# Designing a minibinder against the resolvase RusA

This site on the prophage-encoded Holliday junction resolvase RusA from Veillonellaceae poses a problem of mixed chemistry. It is largely helical, with tryptophan, methionine and alanine lying among charged and polar residues, so a binder has to cover nonpolar surface while accommodating groups that are costly to take out of water.

Target sequence: MNQPYTFTITGRPITKKNSMRRTKNSLMQSKQYAAYEESALWQLKVRHKENTIDCPVIMTALYYMPNRKSWPDLIGLLQATCDILEKAAILANDRLVVGFGDSRIAGIDKQNPHVDIGIEIVPTDGIAYTLDPYVLKNMRRA

Starting binder, 64 residues: DDDEEELVNNMRNGLKEAEEHDVSAADLEEFIKFFKELFKDYDNPEFKEVLKLFEELLERRKKQ

Co-folded model of the target and the binder:
């Protein structure tokens, strides 16, 4: 039976392209994401997570915003989280994520905006799961 | 301002994690360097306050 991996990243969830946040220039927008990403990678690194997952997974992310201002889109948040897990070497590649389960913007937590992340290894019992990009590429040629 | 406050909040989140976990002095130095560069063009008193806390933590970890 597969055991889930769980993580919490504190900080206001933000996307790389935050269209809900108006700044005077694009430099500040890139600084906001860079600061979030650096903090997130730091938080994952200090928890001594040493195992890299290199098999298909379901990643469930529950996002808690600090308020309704600059409300991000869920797809952008999911993309950022996948990128961060790959950069932190928790996932070998973000294409390993084959589903998002019950992922959602789950609520508001003014005092502690954060994301709760659960990773479940996909059971392959009796199923040939062809997530190899090489196999997918060859199937499209047909 | 509000944009600078959000940058500082991300730095504070990193500090909280570093205080709660066993983190190397080298990793602390890299994190501090990142935020010093991020704030190089801003005169922000909250950043300076948080930076001082990080530098105090760094000195404690060098003494381990």
């Amino acid at each position: 039976m597969n055991q889930p991996y769980t993580f919490t990243i504190t900080g206001r969830p933000i996307t790389k392209k935050n269209s809900m946040r108006r700044t005077k220039n694009s430099l500040m927008q890139s600084k906001q994401y860079a600061a979030y990403e650096e903090s997130a990678l730091w938080q994952l690194k200090v928890r001594h997570k040493e195992n890299t997952i290199d098999c298909p997974v379901i990643m469930t992310a529950l996002y808690y915003m600090p308020n309704r201002k600059s409300w991000p889109d869920l797809i952008g948040l999911l993309q950022a989280t996948c990128d961060i897990l790959e950069k932190a070497a928790i996932l070998a590649n973000d294409r390993l994520v084959v589903g998002f389960g019950d992922s959602r913007i789950a609520g508001i937590d003014k005092q502690n905006p954060h994301v709760d992340i659960g990773i479940e290894i996909v059971p392959t019992d009796g199923i040939a799961y062809t997530l190899d990009p090489y196999v997918l590429k060859n199937m499209r040629r047909a | 301002d509000d944009d600078e406050e959000e940058l500082v909040n991300n730095m504070r989140n990193g500090l909280k994690e570093a205080e709660e976990h066993d983190v190397s002095a080298a990793d602390l130095e890299e994190f501090i360097k990142f935020f010093k560069e991020l704030f190089k063009d801003y005169d922000n008193p909250e950043f300076k306050e948080v930076l001082k806390l990080f530098e105090e933590l760094l000195e404690r970890r060098k003494k381990q």

Every binding outcome here comes from scoring the interface of a predicted structure, so neither structures nor outcomes are measured. Each trial mutates the working design, meaning the best one so far.

1. Binder glutamate 6 goes to alanine, asparagine 10 to glutamine and leucine 28 to threonine. The predicted grip on the target loosens sharply. Originally, Glu6 and Asn10 in helix 1 together cover target Arg12, Gln32, Ala35, Tyr36 and Ser39, while Leu28 in helix 2 meets target Trp42. The variant cannot be placed reliably, so contacts cannot apportion the blame, and the starting design stays.

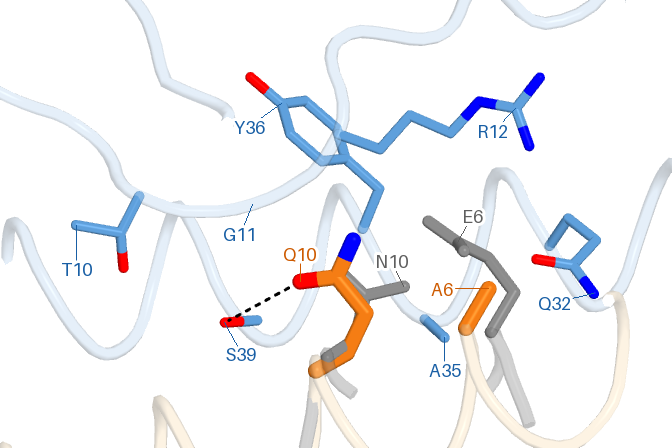
Binder asparagine 10 to glutamine and glutamate 6 to alanine near target Arg12, Gln32 and Ser39, with old side chains gray, new ones orange and target residues blue. In every panel, a dashed line is a polar contact in that particular model; the text follows the consensus of the predictions, so the two can differ.

2. Scoring of glutamate 6 to serine with asparagine 13 to histidine places predicted binding below the working design. In helix 1, His13 keeps the asparagine's contact with target Thr10, adds a hydrogen bond to it and reaches target Gly11. Ser6, however, lets go of target Arg12 and Gln32. That loss may outweigh the gain, and neither mutation is kept.

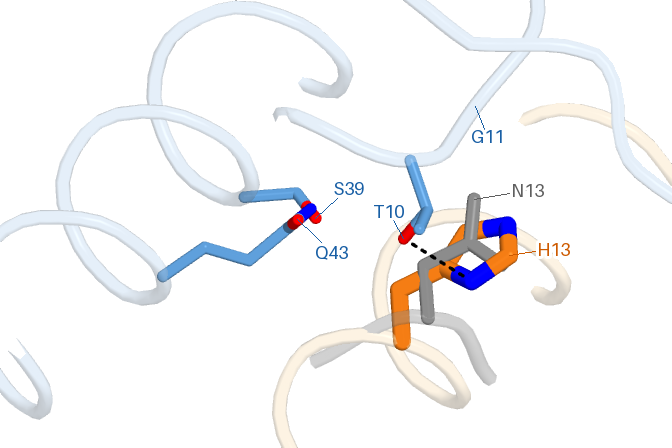
Binder asparagine 13 to histidine, with target Thr10 and Gly11.

3. For valine 23 to alanine, aspartate 27 to serine and leucine 38 to isoleucine, the computed call is weakened binding. Binder loop position 23 loses target Val46, and in helix 2, position 38 loses target Ala35. Ser27 gives up the salt bridge to target Lys45, although binder Glu30 takes it over. Thinner nonpolar contact is a plausible cause, and the set is dropped.

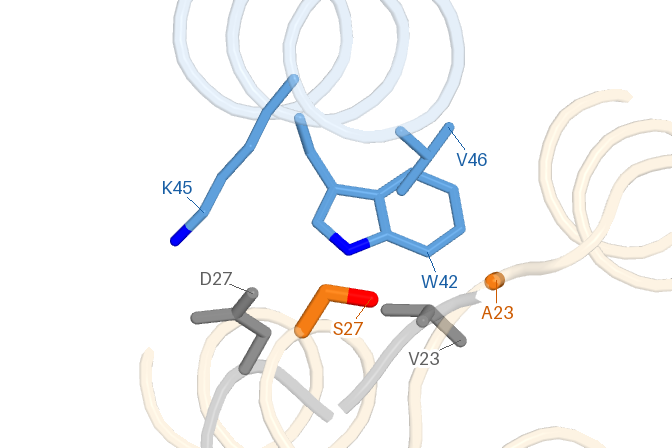
Binder aspartate 27 to serine and valine 23 to alanine, with target Trp42, Lys45 and Val46.

4. The predicted effect of aspartate 27 to asparagine with leucine 38 to valine is much weaker binding. No dependable complex emerges. The pair removes the charge facing target Lys45 and shortens the side chain against target Lys31 and Ala35, and valine also suits helices less well than leucine. Either mutation could be responsible, and both are discarded.

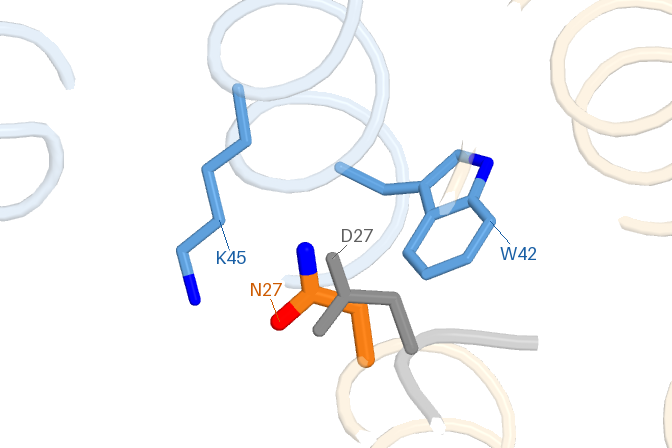
Binder aspartate 27 to asparagine, with target Trp42 and Lys45.

5. With binder leucine 28 to methionine, the modelled grip tightens. Both side chains rest against target Trp42, so the contacts alone do not explain the gain. The unbranched, flexible methionine, with its polarizable sulfur, may fit the indole ring more closely. This becomes the working design.

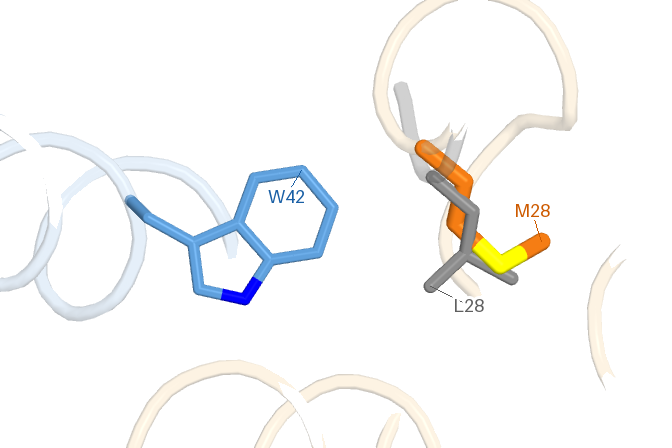
Binder leucine 28 to methionine, with target Trp42.

6. Aspartate 3 to serine with asparagine 10 to leucine scores below the working design in predicted binding. Ser3, early in helix 1, keeps the aspartate's contacts and adds a hydrogen bond to target Gln29. Leu10 still meets target Ala35 and Ser39, but loses target Tyr36 and the backbone hydrogen bond with that serine. This partly polar patch may prefer an amide, though the mutation is not tested alone. Neither is retained.

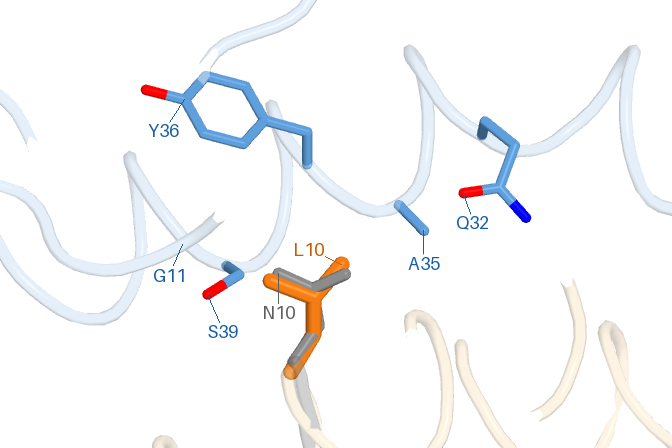
Binder asparagine 10 to leucine, with target Ala35, Tyr36 and Ser39.

7. For leucine 38 to tryptophan, the computed call is greatly weakened binding. The leucine lies against target Lys31 and Ala35, whereas the tryptophan variant finds no convincing placement. The indole is probably too bulky for this part of the interface, so leucine stays.

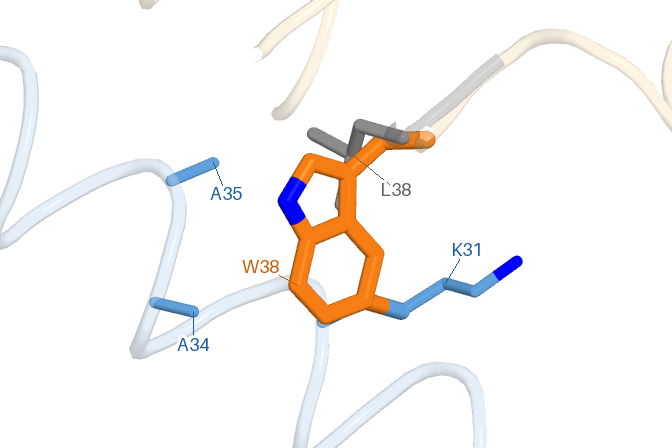
Binder leucine 38 to tryptophan, with target Lys31, Ala34 and Ala35.

8. The expected effect of aspartate 3 to glycine, phenylalanine 31 to histidine and lysine 33 to glycine is stronger binding. In helix 2, His31 preserves the ring contact with target Glu38 and Trp42, leaves target Ser39, and adds a hydrogen bond to that glutamate. Gly3 only grazes target Met28 and Gln32, and position 33 has no persistent contact before or after. The new hydrogen bond is an attractive explanation, but its contribution is not isolated. All three mutations are carried forward.

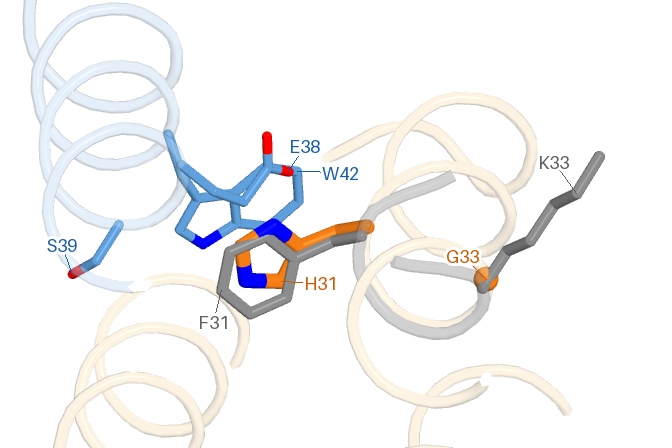
Binder phenylalanine 31 to histidine and lysine 33 to glycine, with target Glu38, Ser39 and Trp42.

9. With glutamate 4 to tryptophan, the predicted grip loosens greatly. This helix 1 position goes from brushing target Met28 to lying against both it and target Lys31. Meanwhile binder Glu6 loses target Arg12, and binder Asn10 loses target Ala35 and Ser39. The large ring seems to make its contacts by shifting the helix, and it is not kept.

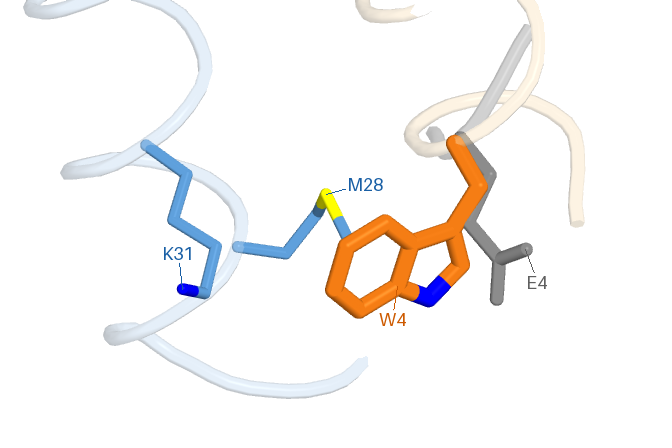
Binder glutamate 4 to tryptophan, with target Met28 and Lys31.

10. Scoring of glutamate 4 to asparagine, leucine 7 to phenylalanine and phenylalanine 35 to tyrosine puts predicted binding far below the working design. Asn4 settles against target Met28, and Tyr35 in helix 2 hydrogen bonds to the backbone of target Ala35. But where Leu7 spans target Met28, Lys31 and Gln32, Phe7 holds only the methionine, and binder Asn10 and Glu17 also shed contacts. The added bulk may unseat helix 1, and the set is rejected.

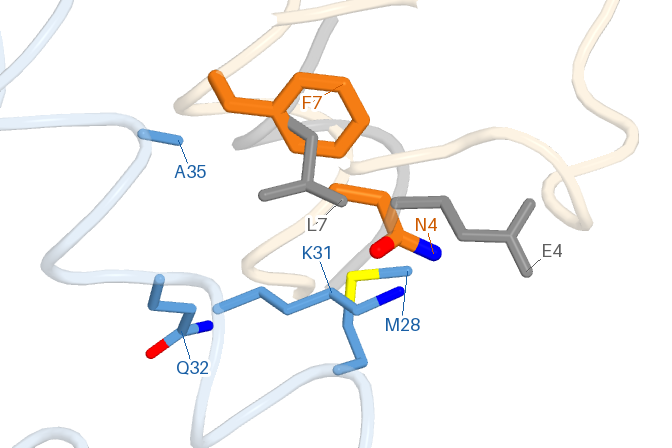
Binder leucine 7 to phenylalanine and glutamate 4 to asparagine, with target Met28, Lys31 and Gln32.

11. For glycine 14 to tyrosine, the prediction is severely weakened binding. Gly14 brings helix 1 close enough for a backbone hydrogen bond with target Trp42, and the variant has no trustworthy bound arrangement. There is presumably no room for a phenol ring, so glycine remains.

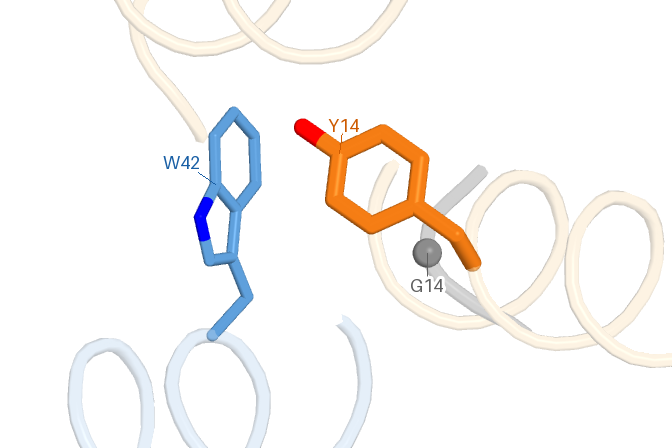
Binder glycine 14 to tyrosine, with target Trp42.

12. Glutamate 4 to aspartate, glycine 14 to alanine and phenylalanine 35 to tyrosine are together expected to make binding weaker. Position 4 stays peripheral, Ala14 trades the hydrogen bond with target Trp42 for simple packing, and the ring at 35 moves from target Ala35 to target Glu38. Binder Leu7 and Asn10 also lose contacts, suggesting that even small additions can shift the interface. The working design stands.

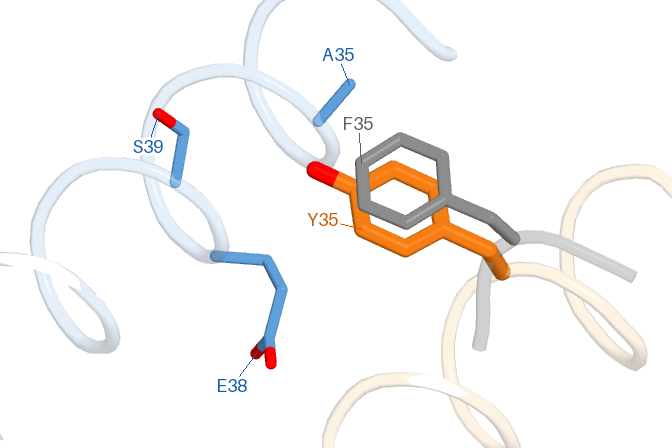
Binder phenylalanine 35 to tyrosine, with target Ala35, Glu38 and Ser39.

13. With glutamate 17 to leucine, the computed grip tightens. This helix 1 position gives up a salt bridge to target Arg47 but still lies over target Trp42, Gln43 and Val46. Binder Ala18 and Phe54, the latter from helix 3, now reach the tryptophan, although binder Gly14 and Asp27 lose interactions with it. Leucine probably suits this largely nonpolar patch better than a carboxylate that must shed water. It joins the working design.

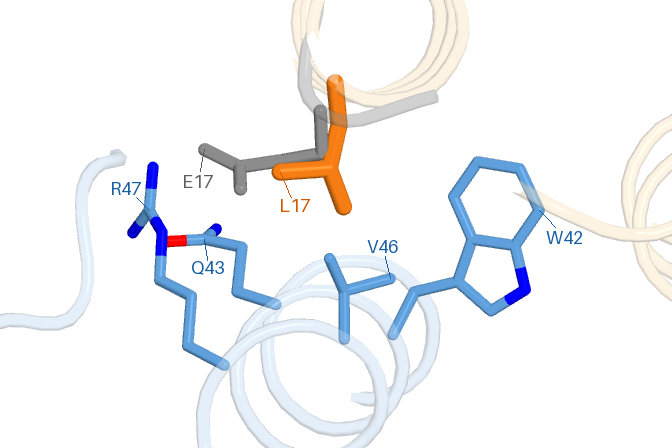
Binder glutamate 17 to leucine, with target Trp42, Gln43, Val46 and Arg47.

14. Leucine 7 to lysine, asparagine 10 to aspartate and phenylalanine 35 to histidine place predicted binding below the working design. Lys7 and Asp10 merely skim surfaces that their predecessors cover, and His35 meets target Glu38 instead of target Ala35. New salt bridges, from binder Asp2 to target Lys69 and binder Glu6 to target Arg12, apparently cannot repay the lost packing. None of the three is kept.

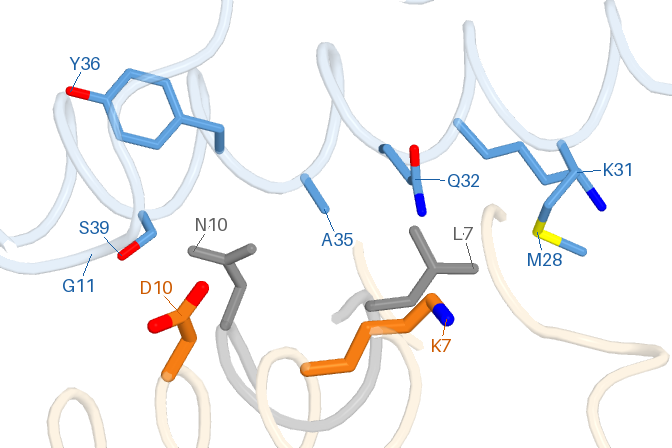
Binder leucine 7 to lysine and asparagine 10 to aspartate, with target Met28, Gln32, Ala35 and Ser39.

15. For leucine 7 to methionine with asparagine 13 to leucine, the computed call is improved binding. Met7 retains target Met28, Lys31 and Gln32 and extends to target Ala35. Leu13 replaces the asparagine's glancing contacts with steady packing against target Thr10. Either could help by covering more nonpolar surface, and both go forward.

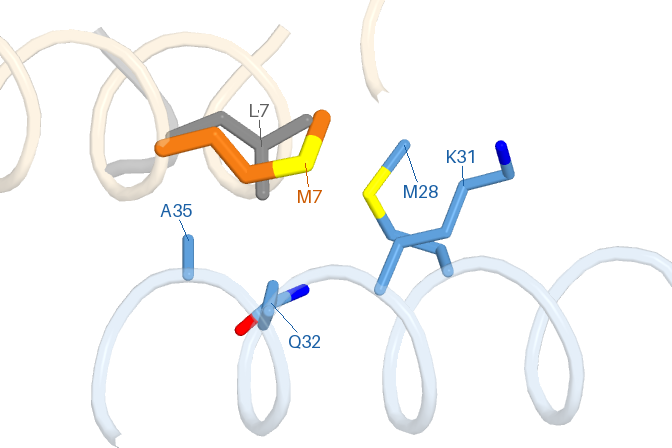
Binder leucine 7 to methionine, with target Met28, Lys31, Gln32 and Ala35.

16. The predicted effect of phenylalanine 35 to asparagine is weaker binding. The phenyl ring covers target Ala35, whereas the small amide only brushes target Glu38. Binder Met7 also loses target Lys31, and binder Asn10 loses target Ala35 and Tyr36, so the ring may help seat the neighboring helix too. Phenylalanine stays.

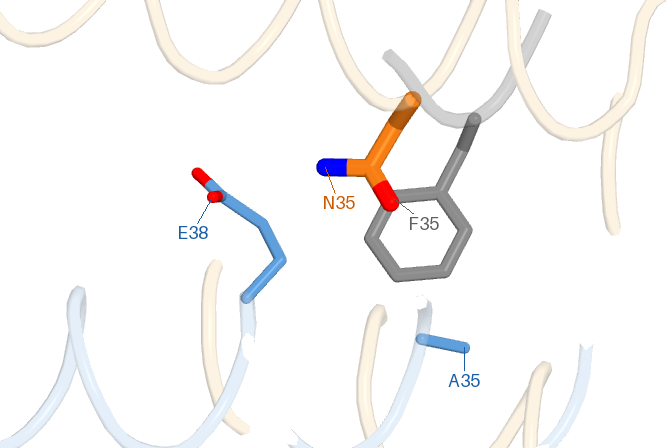
Binder phenylalanine 35 to asparagine, with target Ala35 and Glu38.

The best design is the one from trial 15, which accumulates the mutations of trials 5, 8, 13 and 15. Its interface is confidently modelled, and its predicted binding is far better than that of the start.

Final sequence: DDGEEEMVNNMRLGLKLAEEHDVSAADMEEHIGFFKELFKDYDNPEFKEVLKLFEELLERRKKQ

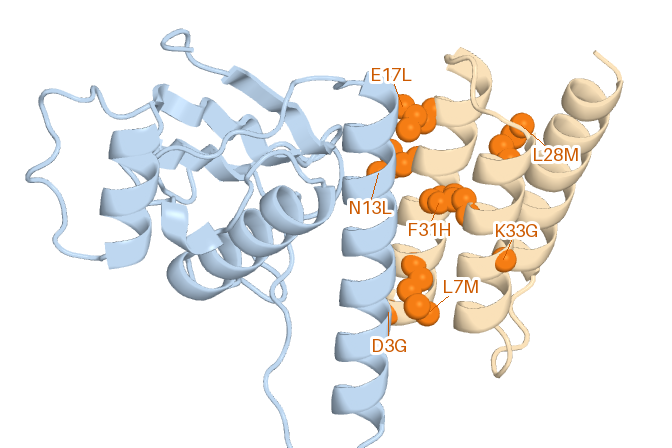
The whole final complex, with the target pale blue, the binder pale orange and side chains that differ from the start as orange spheres.

The predictions favor nonpolar cover for target Trp42, supplied by binder Leu17 and Met28, each an improvement on its own, alongside Ala18, Val23 and Phe54. They favor similar cover around target Ala35, from binder Met7, Phe35 and Leu38, with binder Leu13 against target Thr10. The polar partners in the best design are binder Glu6 for target Arg12, binder Asn10 for target Tyr36 and Ser39, binder Asp27 for target Lys45, and binder His31 for target Glu38. Support for these, and for positions 7 and 13, comes only from combined mutations.

On the binder, the predictions disfavor tryptophan at 4 or 38, tyrosine in place of glycine at 14, and a small polar residue at 35. Less certainly, they argue against charges at 7 and 10, more polar rings at 35 and beta-branched residues at 38. Overall, they favor well-fitted packing along the target helix over a hydrogen bond or salt bridge gained at its expense.